Mutating a minibinder against a NIPSNAP domain protein

The target was a NIPSNAP domain-containing protein from Sphingomonadaceae. Its site combined a strand, available for backbone pairing, with a largely hydrophobic helical surface beside it.

Target sequence: MAYFIYTEVTLKLGKMPEYAAMMRELAPYMARNGWTLIQALQPVTGDFSKLIHVWELAEFADVERGLAACATPEGQAILAPMADLVAAESITIMARTDYI

Starting binder, 72 residues: MERRELILPLSKDGKSRVVVTVDEDEDGEIAVSIKGFFDSDPYDWIDYVKMLRAIFRHYEEGGDLMDLKPLR

This is the structural model for those sequences.
Amino acid sequence: MAYFIYTEVTLKLGKMPEYAAMMRELAPYMARNGWTLIQALQPVTGDFSKLIHVWELAEFADVERGLAACATPEGQAILAPMADLVAAESITIMARTDYI
Amino acid sequence: MERRELILPLSKDGKSRVVVTVDEDEDGEIAVSIKGFFDSDPYDWIDYVKMLRAIFRHYEEGGDLMDLKPLR
């Protein structure tokens, strides 16, 4: 059963270029560890500081697999800029509905 | 309708923290929300990842999320 991690990221002001550069490294790394970034969305209207990410996971066990990858020396090196870039983040684990 | 909230500090001053919210409706349906707030300390993000791992492990074990403890 596929699971999805819905993430709402509140970016610090003026940090989109550095955040995008970090994400270009992070997304492939996370994909090798079970988290495939299938949507990365920015607002056209509304709160410009908020981004939406949807990650697809093949099984619930991939939640820990990806988080453990973030804790490795390689993961930490990629994530090192994150504290200077992100003000807040919300995380929800979701499943697909049956109506589509 | 019942909401419970747990604040798990990541920094000593509490400016960086993880907030876990559990909403329960009258039918017993549970919604869990996890939100992190960060300062510019690089240890905030390291500790955030550790806290997320603890939260989801506790969830998988069927534990009450309100029993979670801060890392420090």

The binder's third strand paired with the target strand at A87, E89 and I91, while its first helix lay across the target's helices, from F60 to M82. All structures and effects on binding were computed, and none was measured. Each design added mutations to the best one so far, called the baseline. Mutated positions always belong to the binder.

The first design combined G36N, S40K and W45Y. G36 had made a backbone hydrogen bond to target E89, S40 had hydrogen-bonded to target K12, and W45 had rested on target L79 and M82. Predicted affinity fell sharply, and the binder could not be placed reliably. A smaller ring at 45 or a lysine near the target's K12 may have contributed.

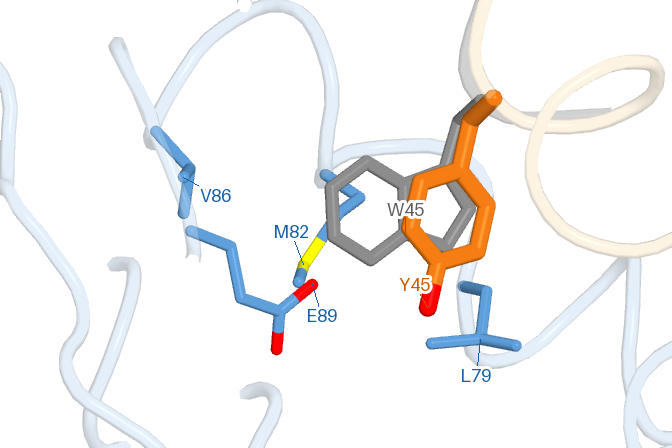
W45Y near target L79, M82, V86 and E89, with the old side chain gray, the new one orange and target residues blue. Throughout, dashed lines are the polar contacts of just the one model drawn; a bond that most other predictions lack is treated as absent in the text.

F37Y, F38L and L52T altered residues that had touched, respectively, target A88, the V86 to A88 stretch, and L67 and I91. The design ranked far worse, with no dependable bound structure. Shrinking positions 38 and 52 plausibly removed hydrophobic cover from both the strand and the helical surface.

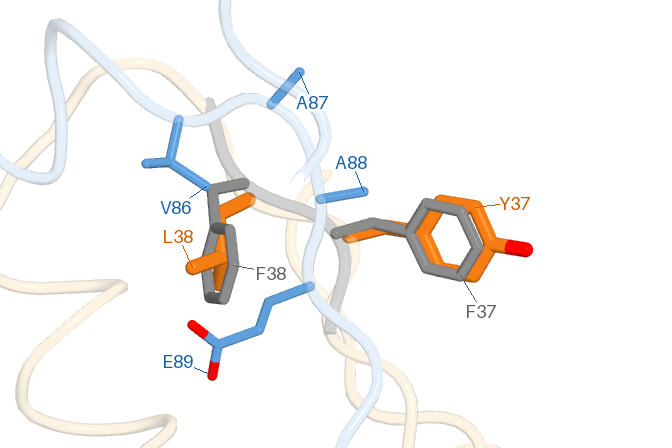
F38L and F37Y, overlaid on the earlier pose, with target V86, A87, A88 and E89.

D44E and A54K changed residues with no steady target contact, and the accompanying E60R replaced one lying against target F60. This design came out ahead in the prediction and became the baseline. R60 kept the F60 contact, and binder I34 and F56 gained packing against target I91. The added positive charge may have suited a site containing E64 and E89, though no single mutation could be credited.

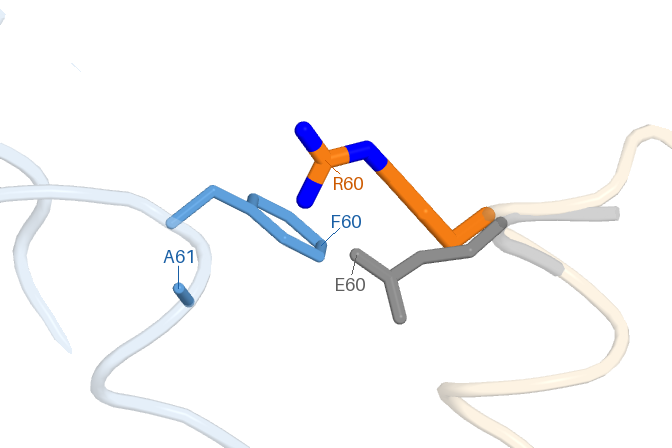
E60R beside target F60 and A61.

Next came P42D, R53S and H58A. P42 had grazed target A83, R53 had formed a salt bridge with E64 and lain against L67 and A68, and H58 had no steady contact. Predicted affinity increased, and all three were carried forward. D42 and A58 made no steady contact, and S53 only brushed E64 and L67. Binder W45 now reached target A83 and I46 reached A71, while I34 and F37 lost packing and S40 lost its bond to K12. The helix may have settled more favorably without the bulky arginine. In this baseline, binder R60 formed a salt bridge with E64.

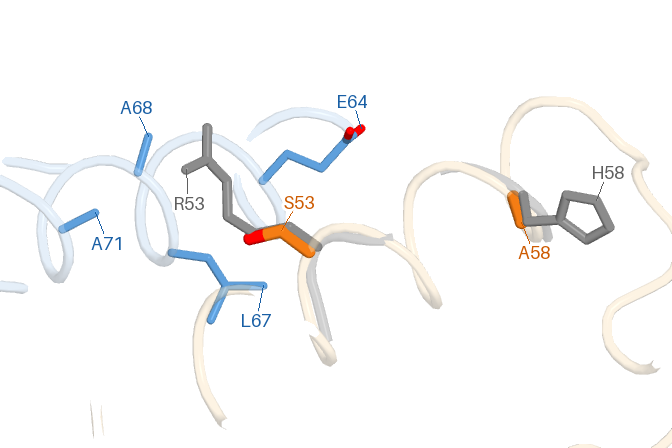
R53S and H58A with target E64, L67, A68 and A71.

W45A, L52H and R57N followed. W45 had by now covered target L79, M82, A83 and V86, L52 had contacted L67 and I91, and R57 had skimmed E64. The calculation strongly disfavored the design and gave no trustworthy placement. Alanine could hardly cover the patch beneath the tryptophan, a likely source of the loss.

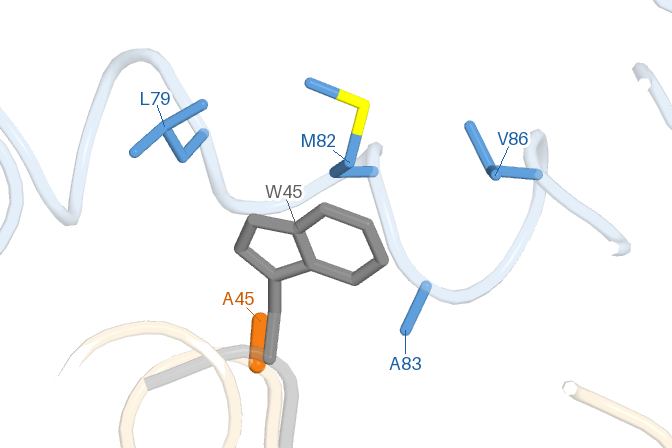
W45A, superimposed on the earlier pose, with target L79, M82, A83 and V86.

D41Y, W45L and V49L changed a loop residue without steady contacts, the same tryptophan, and a valine seated on target L67 and C70. The result ranked much worse. Y41 found no partner, L45 held only L79, and L49 shifted to C70 and A71. Binder F56 gained target L67, but I46 lost Q76 and Y48 lost its packing on E89. Leucine at 45 appeared too small for the patch, and the larger residue at 49 may have nudged the helix.

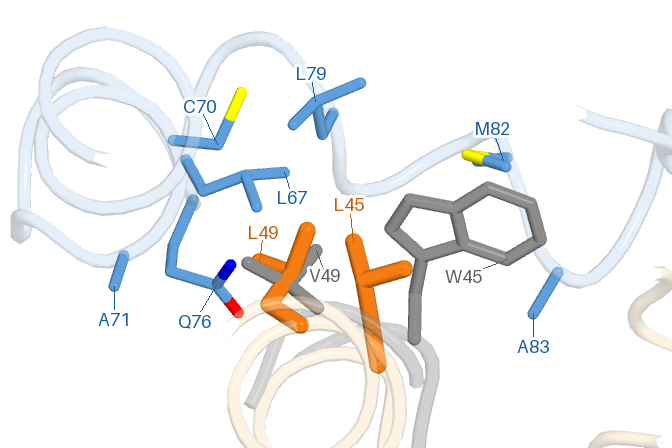
W45L and V49L with target L67, C70, A71, L79, M82 and A83.

Y48V removed a tyrosine that had both leaned on target E89 and hydrogen-bonded to it. It came with V49M, over L67 and C70, and R57Y, at the fringe of E64. The design fell far behind in the prediction, and its binding geometry was uncertain. Valine has neither tyrosine's reach nor its hydroxyl, and methionine may have crowded position 49.

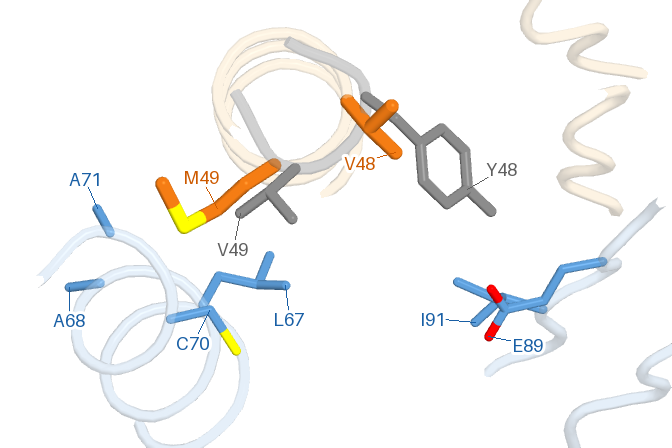
V49M and Y48V with target L67, C70, A71, E89 and I91.

F38Y, F56V and R57Y replaced residues touching target V86 to A88, V63 and I93, and, faintly, E64. Predicted affinity decreased greatly. Y38 kept its contacts and added E89, while Y57 still only grazed E64. V56 left I93 and sat against F60, V63 and E64, and binder W45 lost target A83. The short valine probably could not span the target's helix and strand.

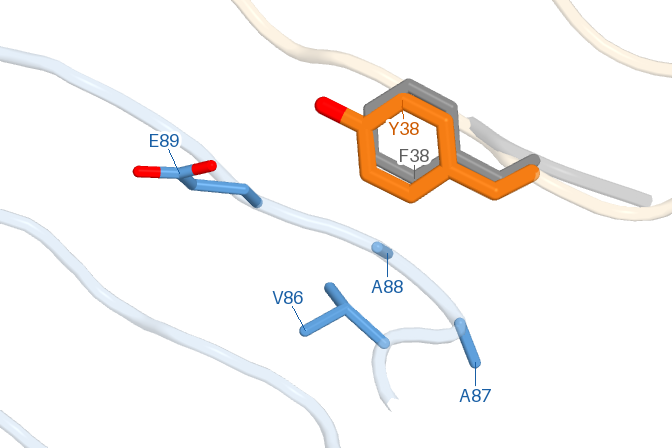
F38Y beside target V86, A87, A88 and E89.

G36A and F37Y both lay in the binder's pairing strand, where G36 had bonded to target E89 and F37 had retained only slight contact with A87 and A88. The ranking was essentially unchanged, so the baseline stayed. A36 kept the backbone bond and Y37 remained peripheral. Position 36 apparently had room for a methyl group, and the result suggested that F37Y had not driven the earlier loss with F38L and L52T.

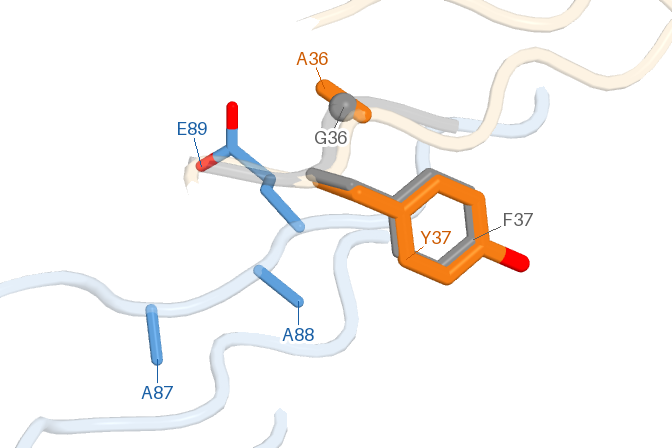
G36A and F37Y with target A87, A88 and E89.

I34L, L52M and R60V came next. I34 had paired with the backbone of target I91, L52 had contacted L67 and I91, and R60 had engaged F60 and E64. The calculation disfavored this design. L34 kept its backbone bond and added packing on I91, M52 kept both partners, and V60 still met F60. The E64 salt bridge was gone, making it the most visible explanation.

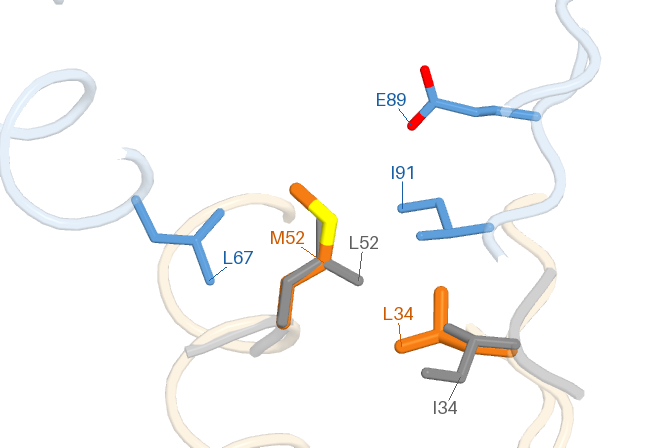
I34L and L52M with target L67, E89 and I91.

L52K and R57E put a positive charge where leucine had touched target L67 and I91, and a negative one where arginine had brushed E64. Predicted affinity held about level, and neither was kept. The hydrocarbon stem of K52 preserved both contacts while its tip formed a salt bridge with E89. E57 sat close to the like-charged E64, so a gain and a penalty may have cancelled.

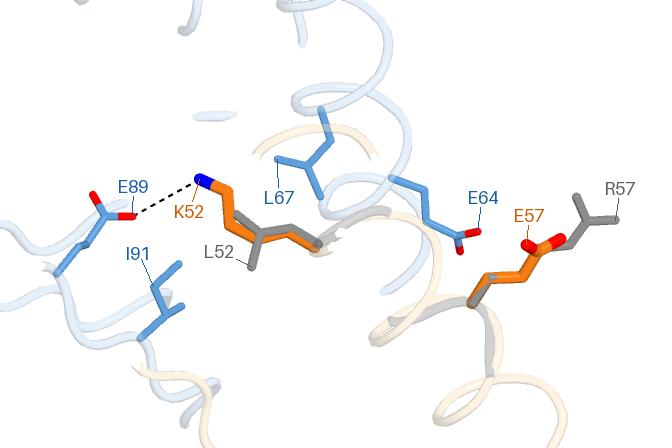
L52K and R57E with target E64, L67, E89 and I91.

F37M and D41S changed a residue lightly touching target A87 and A88 and another with no steady contact. The design ranked about the same and was not adopted. M37 grazed only A87 and S41 made no lasting contact, consistent with both positions being marginal.

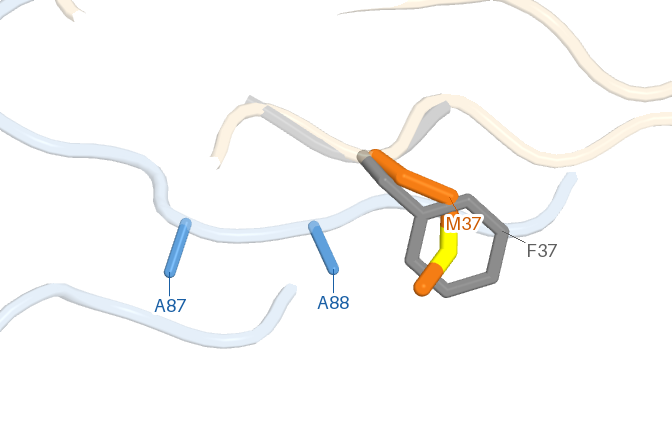
F37M near target A87 and A88.

I46A, F56L and R60P affected contacts with target A71 and Q76, V63 and I93, and F60 and E64, in that order. Predicted affinity dropped steeply. A46 only skimmed Q76, L56 kept both partners, and P60 retained F60 without the salt bridge. Thinner packing probably contributed, and proline may also have strained the end of the helix.

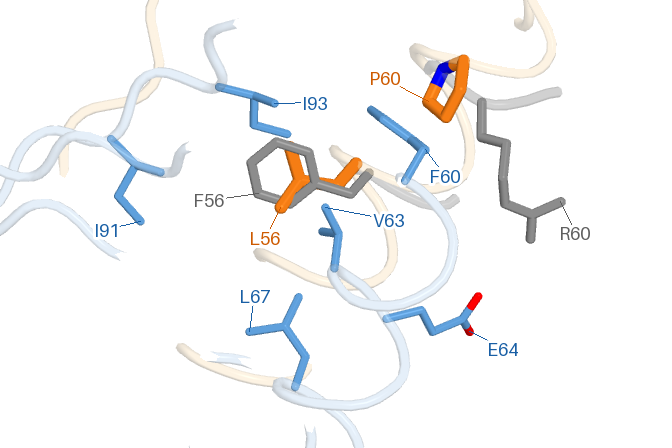
F56L and R60P with target F60, V63, E64 and I93.

F38Y and F56Y added hydroxyls to rings that had lain on target V86 to A88 and on V63 and I93, while R60M replaced the partner of F60 and E64. The design ranked far worse, and no bound arrangement was convincing. Methionine could not form the salt bridge, and a hydroxyl may have been costly to bury at 56.

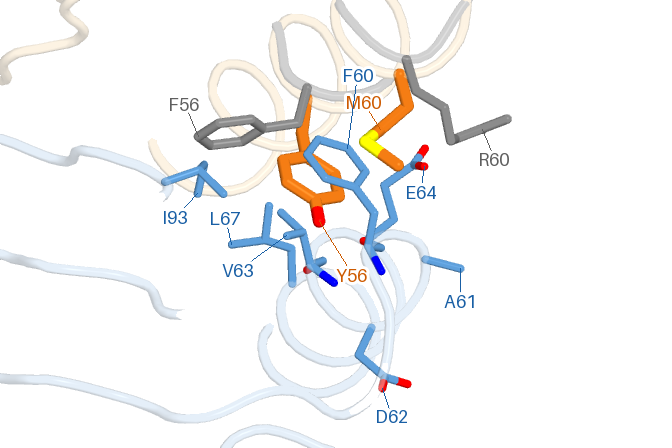
F56Y and R60M, overlaid on the earlier pose, with target F60, V63, E64 and I93.

K35R, W45F and F56W altered residues resting on target S90, on the patch from L79 to V86, and on V63 and I93. This design came out behind in the prediction. R35 and W56 kept their predecessors' partners, but F45 reached only M82. The smaller ring at 45 was the likeliest cause.

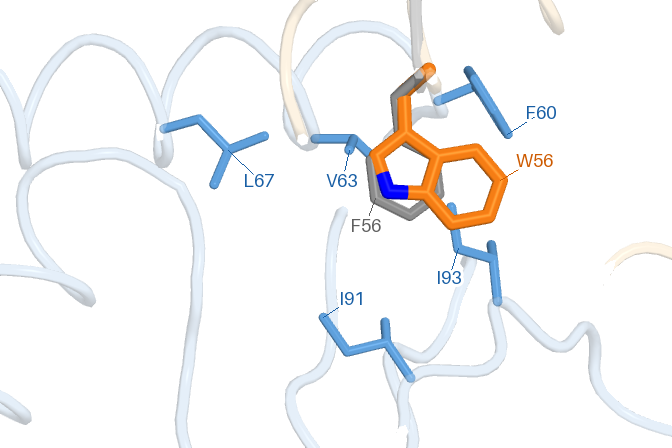
F56W with target F60, V63, L67, I91 and I93.

G36Y, F38L and Y59I changed the residues paired with target E89, covering V86 to A88, and lying against F60. They were heavily disfavored by the calculation, which left the binder's position unresolved. Tyrosine may have been too bulky at 36, while two aromatic contact residues had also been replaced.

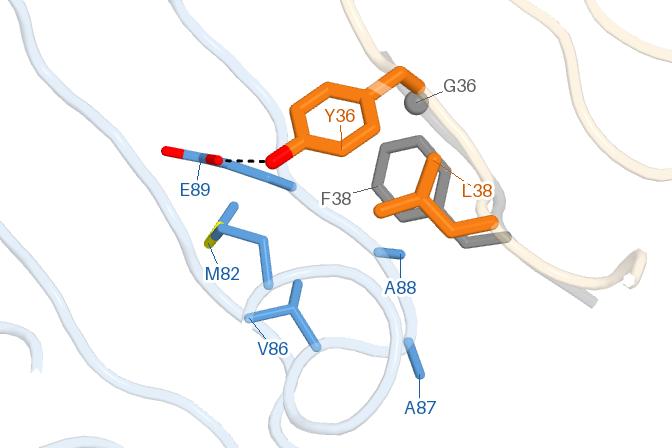
F38L and G36Y with target M82, V86, A87, A88 and E89.

F38M, I46F and Y48N replaced side chains that had met target V86 to A88, A71 and Q76, and E89. A large decrease in predicted affinity followed, with no reliable model of the complex. Losing the rings at 38 and 48 could explain it, as could crowding at 46.

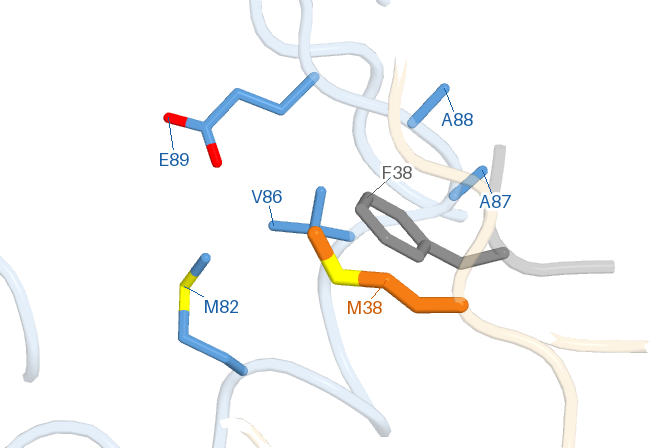
F38M with target M82, V86, A87, A88 and E89.

G36S changed the glycine bonded to the backbone of target E89, and A58K an alanine with no steady contact. The design ranked better and became the baseline. S36 kept the bond, K58 made no steady contact, and binder K35 lost its packing on target S90. The contacts did not explain the gain, though serine generally suits a strand better than glycine does.

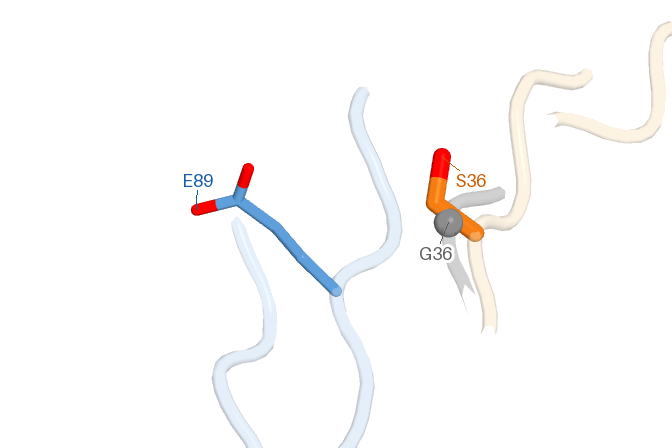
G36S beside target E89.

Y48N, Y59D and R60Q replaced the partners of target E89, of F60, and of both F60 and E64. The design came out far behind in the prediction, without a credible bound structure. The shorter polar side chains probably gave up packing and the salt bridge, and D59 added negative charge near an acidic site.

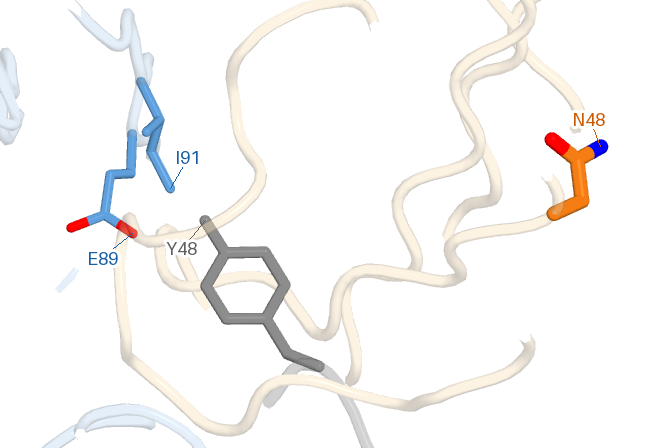
Y48N, laid onto the earlier pose, with target E89 and I91.

The best design overall was the one that introduced G36S and A58K. Relative to the start it carried G36S, P42D, D44E, R53S, A54K, H58K and E60R. It ranked far better than the starting binder, and its interface was predicted with confidence.

Final binder: MERRELILPLSKDGKSRVVVTVDEDEDGEIAVSIKSFFDSDDYEWIDYVKMLSKIFRKYREGGDLMDLKPLR

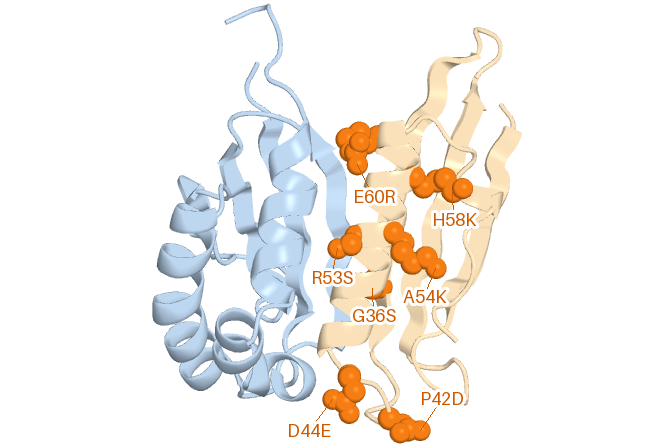
The final complex, with the target pale blue, the binder pale orange and side chains that differ from the start as orange spheres.

The predictions favored a binder that paired its backbone at 34, 36 and 38 with target I91, E89 and A87 and covered the adjoining surface with well-fitted side chains. Position 36 accepted glycine, alanine or serine, while designs with larger residues there ranked far worse. The favored aromatic residues were F38 over target V86 to A88, W45 over L79, M82, A83 and V86, Y48 hydrogen-bonded to E89, F56 on V63, I91 and I93, and Y59 on F60. Between them, binder I46 met target A71 and Q76, V49 met L67 and C70, and position 52 suited leucine, or a lysine whose stem could still cover L67 and I91. Arginine at 60 was favored for reaching both target F60 and E64, whereas the salt bridge from 53 proved dispensable and position 37 was tolerant.

The calculation argued against shrinking W45, replacing the other aromatic contact residues, enlarging V49 or giving up R60. Because mutations always came in groups, these preferences remained inferences from patterns across the designs.